Engineer: A glutamate on one of the target's loops stands out, hydrogen-bonded to a pair of binder serines beside a run of leucines. The target is a metal-binding protein from Methanosphaera, possibly just one domain, and the binder is a 64-residue minibinder.

The target sequence is: MSNIEYEVKRQRKTLTTKEFYDRFSNFEVVQGYCRGCSRYNTNYSCSPLDIDIQNYIESYDYIDIVITQLFFNKEDYQAIYSPDELNDILNNTFFIEKKKTVDILLDEEKKYVKSECITGPCNYCRSDCKKEYDECIHPEIRRYSLASLGIDSAKILKDLFNIDLILIEGKLPKYLNNVSSILYSK

The starting binder is: RLSIASLFIIFANYAIGGYEILQSLAKENEDDDDDDYLSDENYERVIEILKPNIGEEEVEKLIQ

Here is the predicted structure of the unmutated complex.
């Protein structure tokens, strides 16, 4: 098993939650693709959400958006990989760094009077918690993904950070990007 | 037409829901002679997932 090396760079930008929602919400698109996901309507952190999404986001004053970029070495992005090889690489690089960023932001929640990371679907209970409970029984632990909140991550990358994915068929790109965020009031 | 490997990259980069579906489809394809690409039916299914996630304009750019 090859050990793929990479460099990590993070960028962070702050917006008011009102500006964030106005610019990056696309609820109709989110509702459409969430119906196709295997987790649709299975737990309280996944679409359809039982909350007023705009009010949820705008109940906080600010959002910090964090981009985590992984930059790969030339030897590695010039190579050709099978699907199984690529999936293993992603699990050992991209998804590791995504988890690290999420853990950093979860720790930052402690700094604010009111805060909540947007980290991805909840995995605390069983994935089918809607089948077992009439409401979320762990609201203090439950987090949402940007997708479940109707947020266009591709637009965030392009418009806010001027980042495009450059894909060469069958190869690892020179870099990969992850979008994470934390909602907060001071 | 995008290969399975390229589809994995796109799903990871944009954090697209349905990564597990792509993994399952790639596993089905391992026993096929043309193991770098999805069947036409499964490819269209995946494209229909991509479009609402990243927009038709971005999908068309990536396909080129």
């Amino acid at each position: 098993m090859s050990n793929i090396e990479y460099e990590v760079k993070r960028q962070r930008k702050t917006l008011t939650t009102k500006e964030f929602y106005d610019r990056f919400s696309n609820f109709e698109v989110v509702q459409g693709y969430c119906r196709g996901c295997s987790r649709y309507n299975t737990n309280y952190s996944c679409s359809p959400l039982d909350i007023d999404i705009q009010n949820y986001i705008e109940s906080y004053d600010y959002i910090d958006i964090v981009i985590t970029q992984l930059f790969f070495n030339k030897e590695d992005y010039q190579a050709i990989y099978s699907p199984d090889e690529l999936n293993d690489i992603l699990n050992n690089t991209f998804f590791i760094e995504k988890k690290k960023t999420v853990d950093i932001l979860l720790d930052e929640e402690k700094k604010y009077v009111k805060s909540e990371c947007i980290t991805g679907p909840c995995n605390y209970c069983r994935s089918d918690c809607k089948k077992e409970y009439d409401e979320c029984i762990h609201p203090e632990i439950r987090r949402y993904s940007l997708a479940s909140l109707g947020i266009d991550s591709a637009k965030i990358l392009k418009d806010l950070f001027n980042i495009d994915l450059i894909l060469i068929e069958g190869k690892l790109p020179k870099y990969l990007n992850n979008v994470s965020s934390i909602l907060y009031s001071k | 037409r995008l290969s399975i490997a390229s589809l994995f990259i796109i799903f990871a980069n944009y954090a697209i829901g349905g990564y597990e579906i792509l993994q399952s489809l790639a596993k089905e394809n391992e026993d096929d002679d043309d193991d770098d690409y999805l069947s036409d039916e499964n490819y269209e299914r995946v494209i229909e997932i991509l479009k609402p996630n990243i927009g038709e304009e971005e999908v068309e750019k990536l396909i080129q």

What are the answers based on?

Analyst: Structures and effects on binding are all computed, and none is measured. Each step is compared with the parent, the best design so far. Substitutions are always in the binder, and the residues they contact belong to the target.

Engineer: The first step is I to T at position 4, F to W at 8 and Y to W at 14, all in helix 1. I4 rests on target P83, F8 on P83, L86 and N87, and Y14 on A154, L157 and L165.

Analyst: Predicted binding is greatly reduced, with no reliable pose. The bulkier rings may crowd their sites, while threonine offers less nonpolar surface, but the effects cannot be separated.

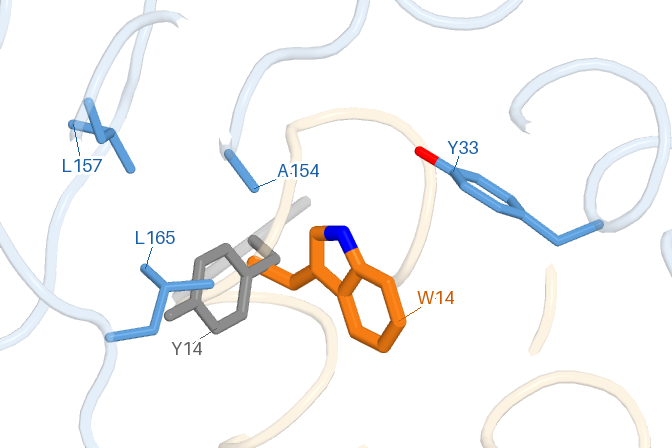
Y to W at position 14 near target A154, L157 and L165, with the old side chain gray, the new one orange and target residues blue. These views use one predicted model apiece and draw its polar contacts as dashes; some don't hold up in repeat predictions, and the text doesn't count them.

Engineer: What about F to W at position 8 with Y to L at 19? Y19, in helix 2, hydrogen-bonds to target N87 and lies against L90 and F95.

Analyst: Again predicted binding is sharply reduced, and the placement is uncertain. Leucine cannot make tyrosine's hydrogen bond, though the tryptophan could equally be responsible.

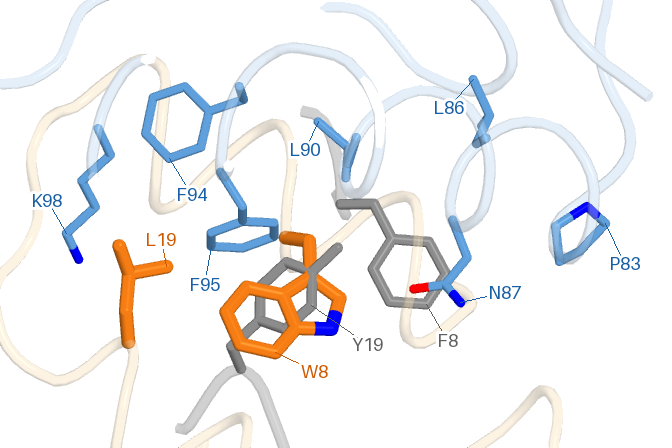
F to W at position 8 and Y to L at 19, near target L86, N87, L90 and F95.

Engineer: Next is Y to W at position 14 with L to S at 62. Binder L62, in helix 4, only grazes target L165 and L167.

Analyst: The pair leaves predicted binding much reduced, without a dependable model. Tryptophan may fit poorly at 14, or serine may weaken the binder's own packing.

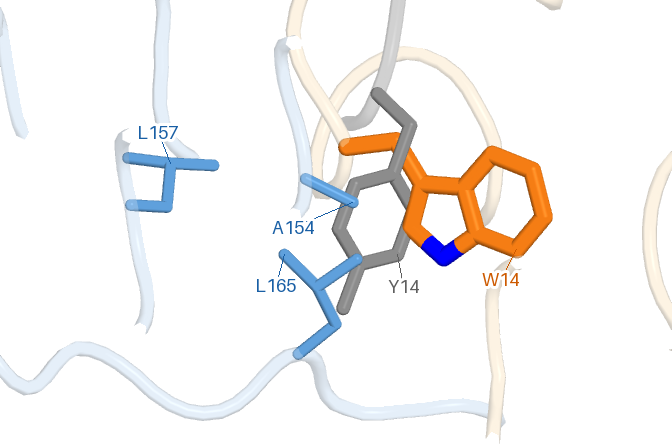
Y to W at position 14, beside target A154, L157 and L165.

Engineer: Take L to V at position 2, I to Q at 9 and E to D at 20. L2 and E20 hardly reach the target, while I9 sits among its L86, L165, L167 and P173.

Analyst: Predicted binding is heavily reduced, and no clear pose emerges. My main suspect is glutamine, whose polar amide would enter a greasy pocket.

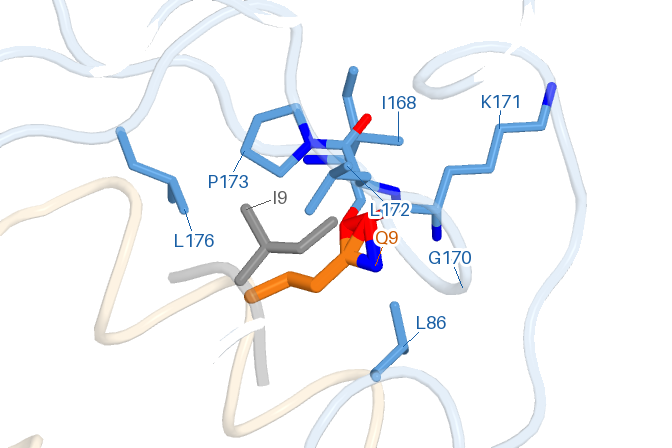
I to Q at position 9, near target L86, P173 and L176.

Engineer: And S to M at position 3, S to A at 6 and Y to Q at 14? Both serines hydrogen-bond to target E169, and S6 also bonds to the G170 backbone and touches L167.

Analyst: Predicted binding is reduced, with the pose in doubt. Losing the serine hydroxyls that suit a carboxylate could explain it, as could losing the ring at 14.

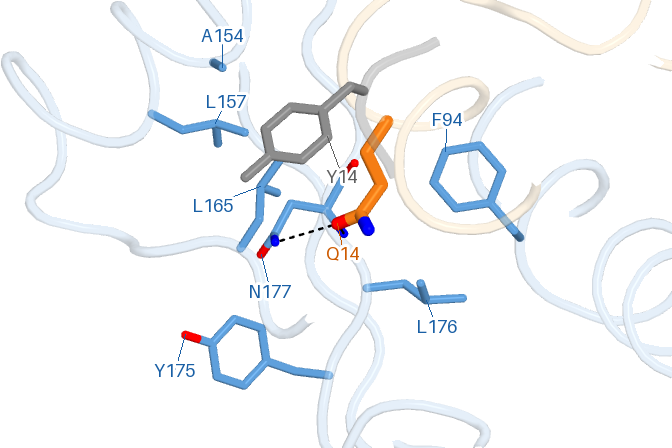
Y to Q at position 14, near target A154, L157 and L165.

Engineer: Now N to Q at position 13, A to D at 15 and D to P at 35. N13, in helix 1, touches target L165 and L176 and hydrogen-bonds to N177. The loop residues A15 and D35 brush K98 and P83, respectively.

Analyst: Predicted binding is greatly improved, and this becomes the parent. Q13 keeps the old contacts and adds a bond to the target's I166 backbone, D15 forms a salt bridge with K98, and P35 stays peripheral. A longer amide and a complementary charge plausibly help. The pose also shifts, bringing binder I9 against L90 and L176 and drawing Y14 away from A154 and L157, so no substitution earns sole credit.

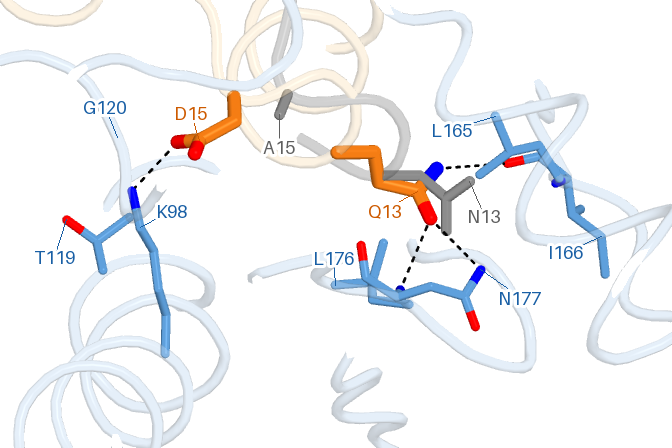
N to Q at position 13 and A to D at 15, with target K98, I166, L176 and N177.

Engineer: How about A to L at position 5, Y to R at 19 and N to D at 53? A5 skims target P83, L86 and G170. Y19 meets N87 and F95, and N53, in helix 3, rests on A147.

Analyst: These leave predicted binding far reduced and the pose unresolved. Leucine may be too large there, and the new charges may suit neither F95 nor A147.

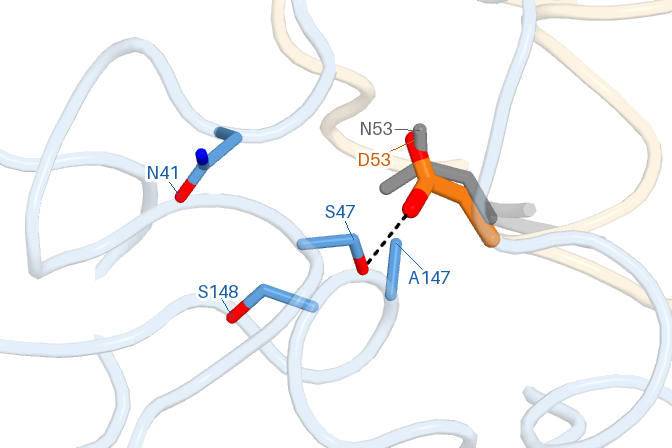
N to D at position 53, near target S47, A147 and S148.

Engineer: The next step has Q to M at position 23, P to E at 35 and L to V at 62. Q23, in helix 2, hydrogen-bonds to target N87, and the others are marginal contacts.

Analyst: Predicted binding is reduced. M23 loses that bond, while E35 and V62 remain marginal. Binder Q13 also loses its bond to I166, and binder E58 approaches the like-charged target D152. N87 probably favors a polar partner, though that is not isolated.

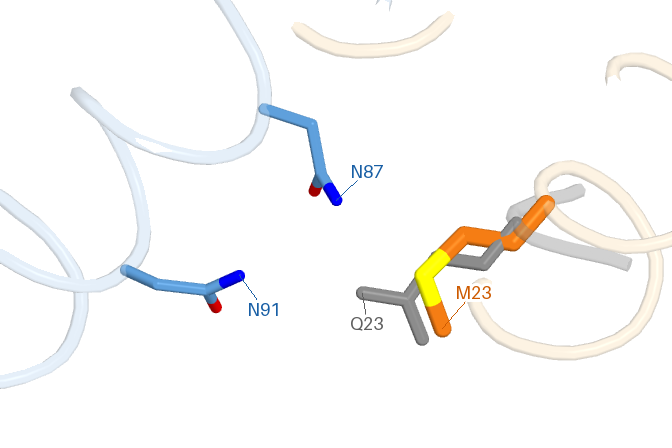
Q to M at position 23, beside target N87 and N91.

Engineer: Consider A to D at position 12, Y to V at 37 and N to D at 53. A12 nestles against target F94 and F95, Y37 scarcely meets E169, and N53 contacts A147.

Analyst: Predicted binding is severely reduced, with no trustworthy pose. Burying a carboxylate against aromatic rings is likely costly, although D53 also appeared in an earlier loss.

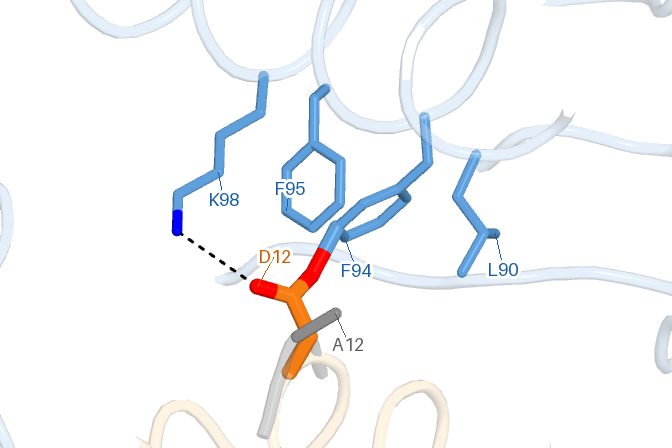
A to D at position 12, near target L90, F94 and F95.

Engineer: What of F to N at position 8, I to Y at 9 and E to K at 56? F8 covers target P83 and N87, and I9 contacts L86, L90, L167, P173 and L176. E56 makes a backbone hydrogen bond to E28, close to its like charge.

Analyst: The result is reduced predicted binding. N8 bonds to N87, Y9 bonds to the L86 backbone amid nonpolar contacts, and K56 finds no lasting partner. The pose moves, and binder I4 leaves P83 while Y19 loses its bond to N87. The new bonds apparently do not repay the disturbed fit.

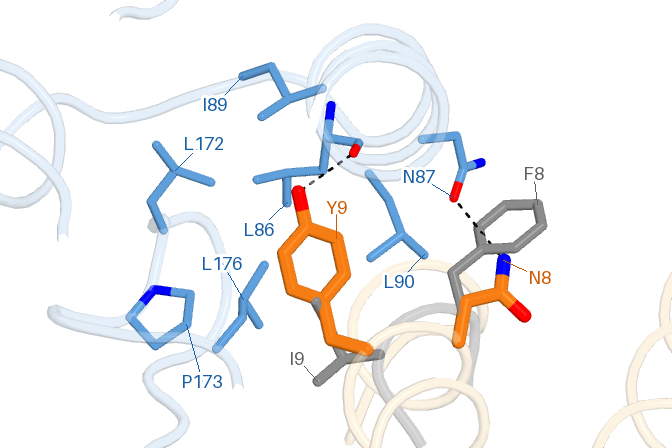
I to Y at position 9 and F to N at 8, with target L86, N87, L90 and P173.

Engineer: Then comes I to E at position 21 with P to A at 52. I21, in helix 2, lightly touches target Y40, and P52, in helix 3, lies on S38.

Analyst: Predicted binding is improved, so both carry forward. E21 has no stable contact, A52 settles against Y40, and binder S6 regains its packing on L167, while R45 leaves Y40. These small rearrangements do not clearly explain the gain.

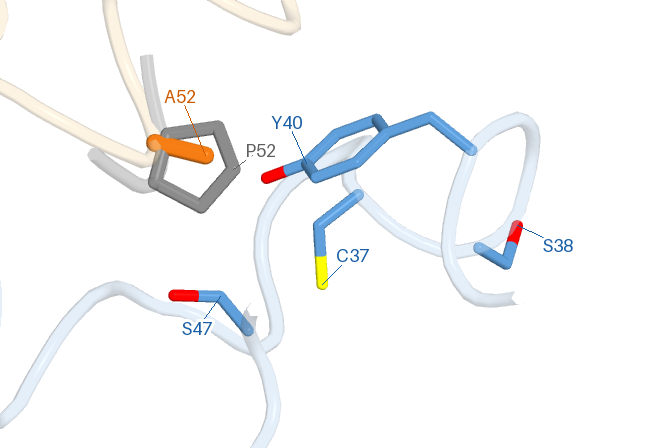
P to A at position 52, near target S38 and Y40.

Engineer: How do I to E at position 9, D to Q at 15 and Y to I at 19 fare? I9 fills the target's leucine-lined pocket, D15 pairs with K98, and Y19 meets N87 and F95.

Analyst: Predicted binding is drastically reduced, and the binder cannot be placed reliably. Burying a charge, removing a salt bridge and losing a hydroxyl could each contribute.

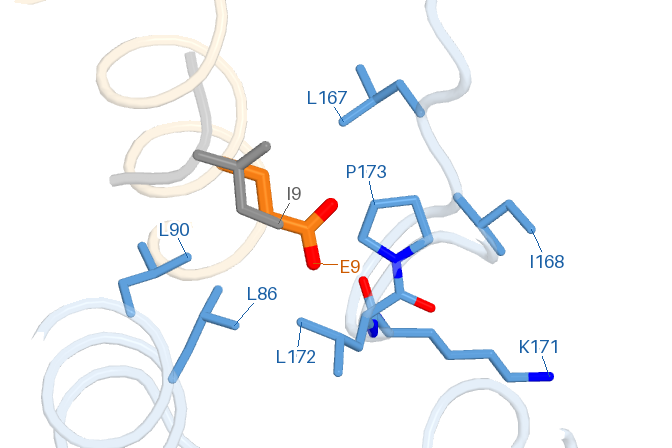
I to E at position 9, near target L86, L167 and P173.

Engineer: Now take A to V at position 5, G to P at 17 and Q to E at 23. A5 just reaches target P83, L86 and G170, and the loop residue G17 just reaches C46 and P121. Q23 lies against N87 and bonds to it.

Analyst: Together they give improved predicted binding and a new parent. V5 and P17 turn those glancing contacts into packing, E23 keeps the N87 bond, and binder Y14 returns to A154. Modest added bulk probably fills gaps, and proline may steady the loop.

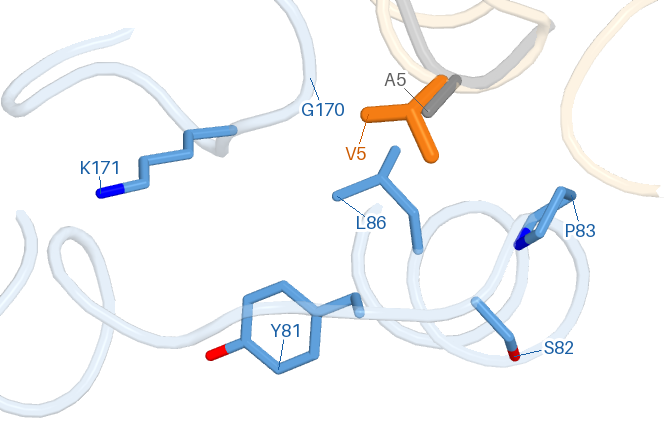
A to V at position 5, with target P83, L86 and G170.

Engineer: What about D to G at position 15, P to G at 17 and E to P at 30? D15 pairs with target K98, P17 rests on C46 and P121, and E30, in helix 2, sits near the like-charged D84.

Analyst: Predicted binding is strongly reduced. The pose shifts, and none of the new residues holds a contact. Lost interactions, a looser loop and a proline-strained helix may outweigh any relief from repulsion.

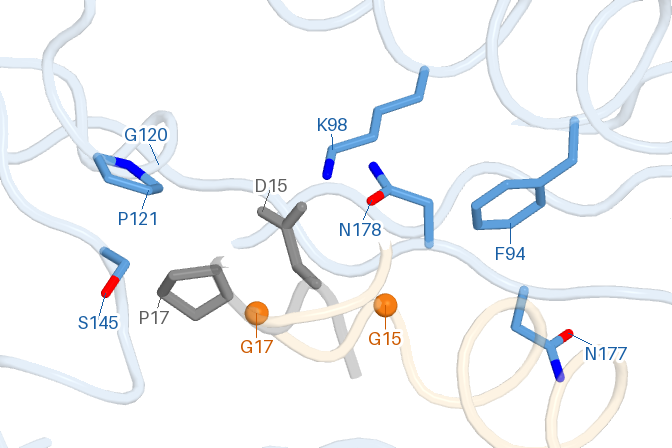
D to G at position 15 and P to G at 17, near target K98 and P121.

Engineer: And D to N at position 36 with N to S at 53? D36, in a loop, grazes target P83, while N53 leans on A147.

Analyst: Predicted binding is reduced by a wide margin. N36 stays peripheral and S53 loses A147, while binder F8 slips off N87 and I10 off L167. Asparagine may offer a useful mix of reach and neutrality at 53, but the contacts hardly explain so large a drop.

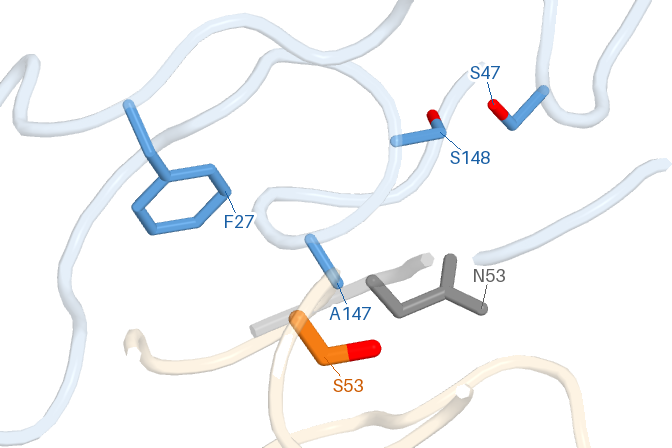
N to S at position 53, near target S47, A147 and S148.

Engineer: Which design is best overall, and what does this target want?

Analyst: The best combines Q13, D15 and P35, then E21 and A52, then V5, P17 and E23. Its predicted binding is greatly improved over the start, with a confidently modelled interface.

Its sequence is: RLSIVSLFIIFAQYDIPGYEELESLAKENEDDDDPDYLSDENYERVIEILKANIGEEEVEKLIQ

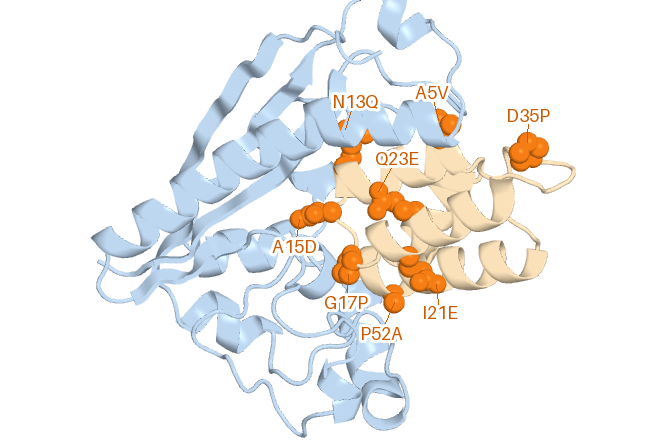
The final complex, with the target pale blue, the binder pale orange and side chains that differ from the start as orange spheres.

Analyst: The predictions favor a closely fitted nonpolar face on helix 1: binder I4, V5 and F8 around target P83, I9 among L86, L167 and P173, I10 on L167, a small A12 against F94 and F95, and Y14 on A154 and L165. Beyond it, binder P17 covers target C46 and P121, and N53 rests on A147.

They also favor polar partners around that face: serines at 3 and 6 for target E169, glutamine at 13 for N177, an acid at 15 for K98, and Y19 plus a hydrogen-bonding residue at 23 for N87.

Since substitutions always come in groups, the warnings are inferences. The predictions argue against polar or charged residues at 9 and 12, tryptophan at 8 or 14, glycines at 15 and 17, and replacing Y19 or N53.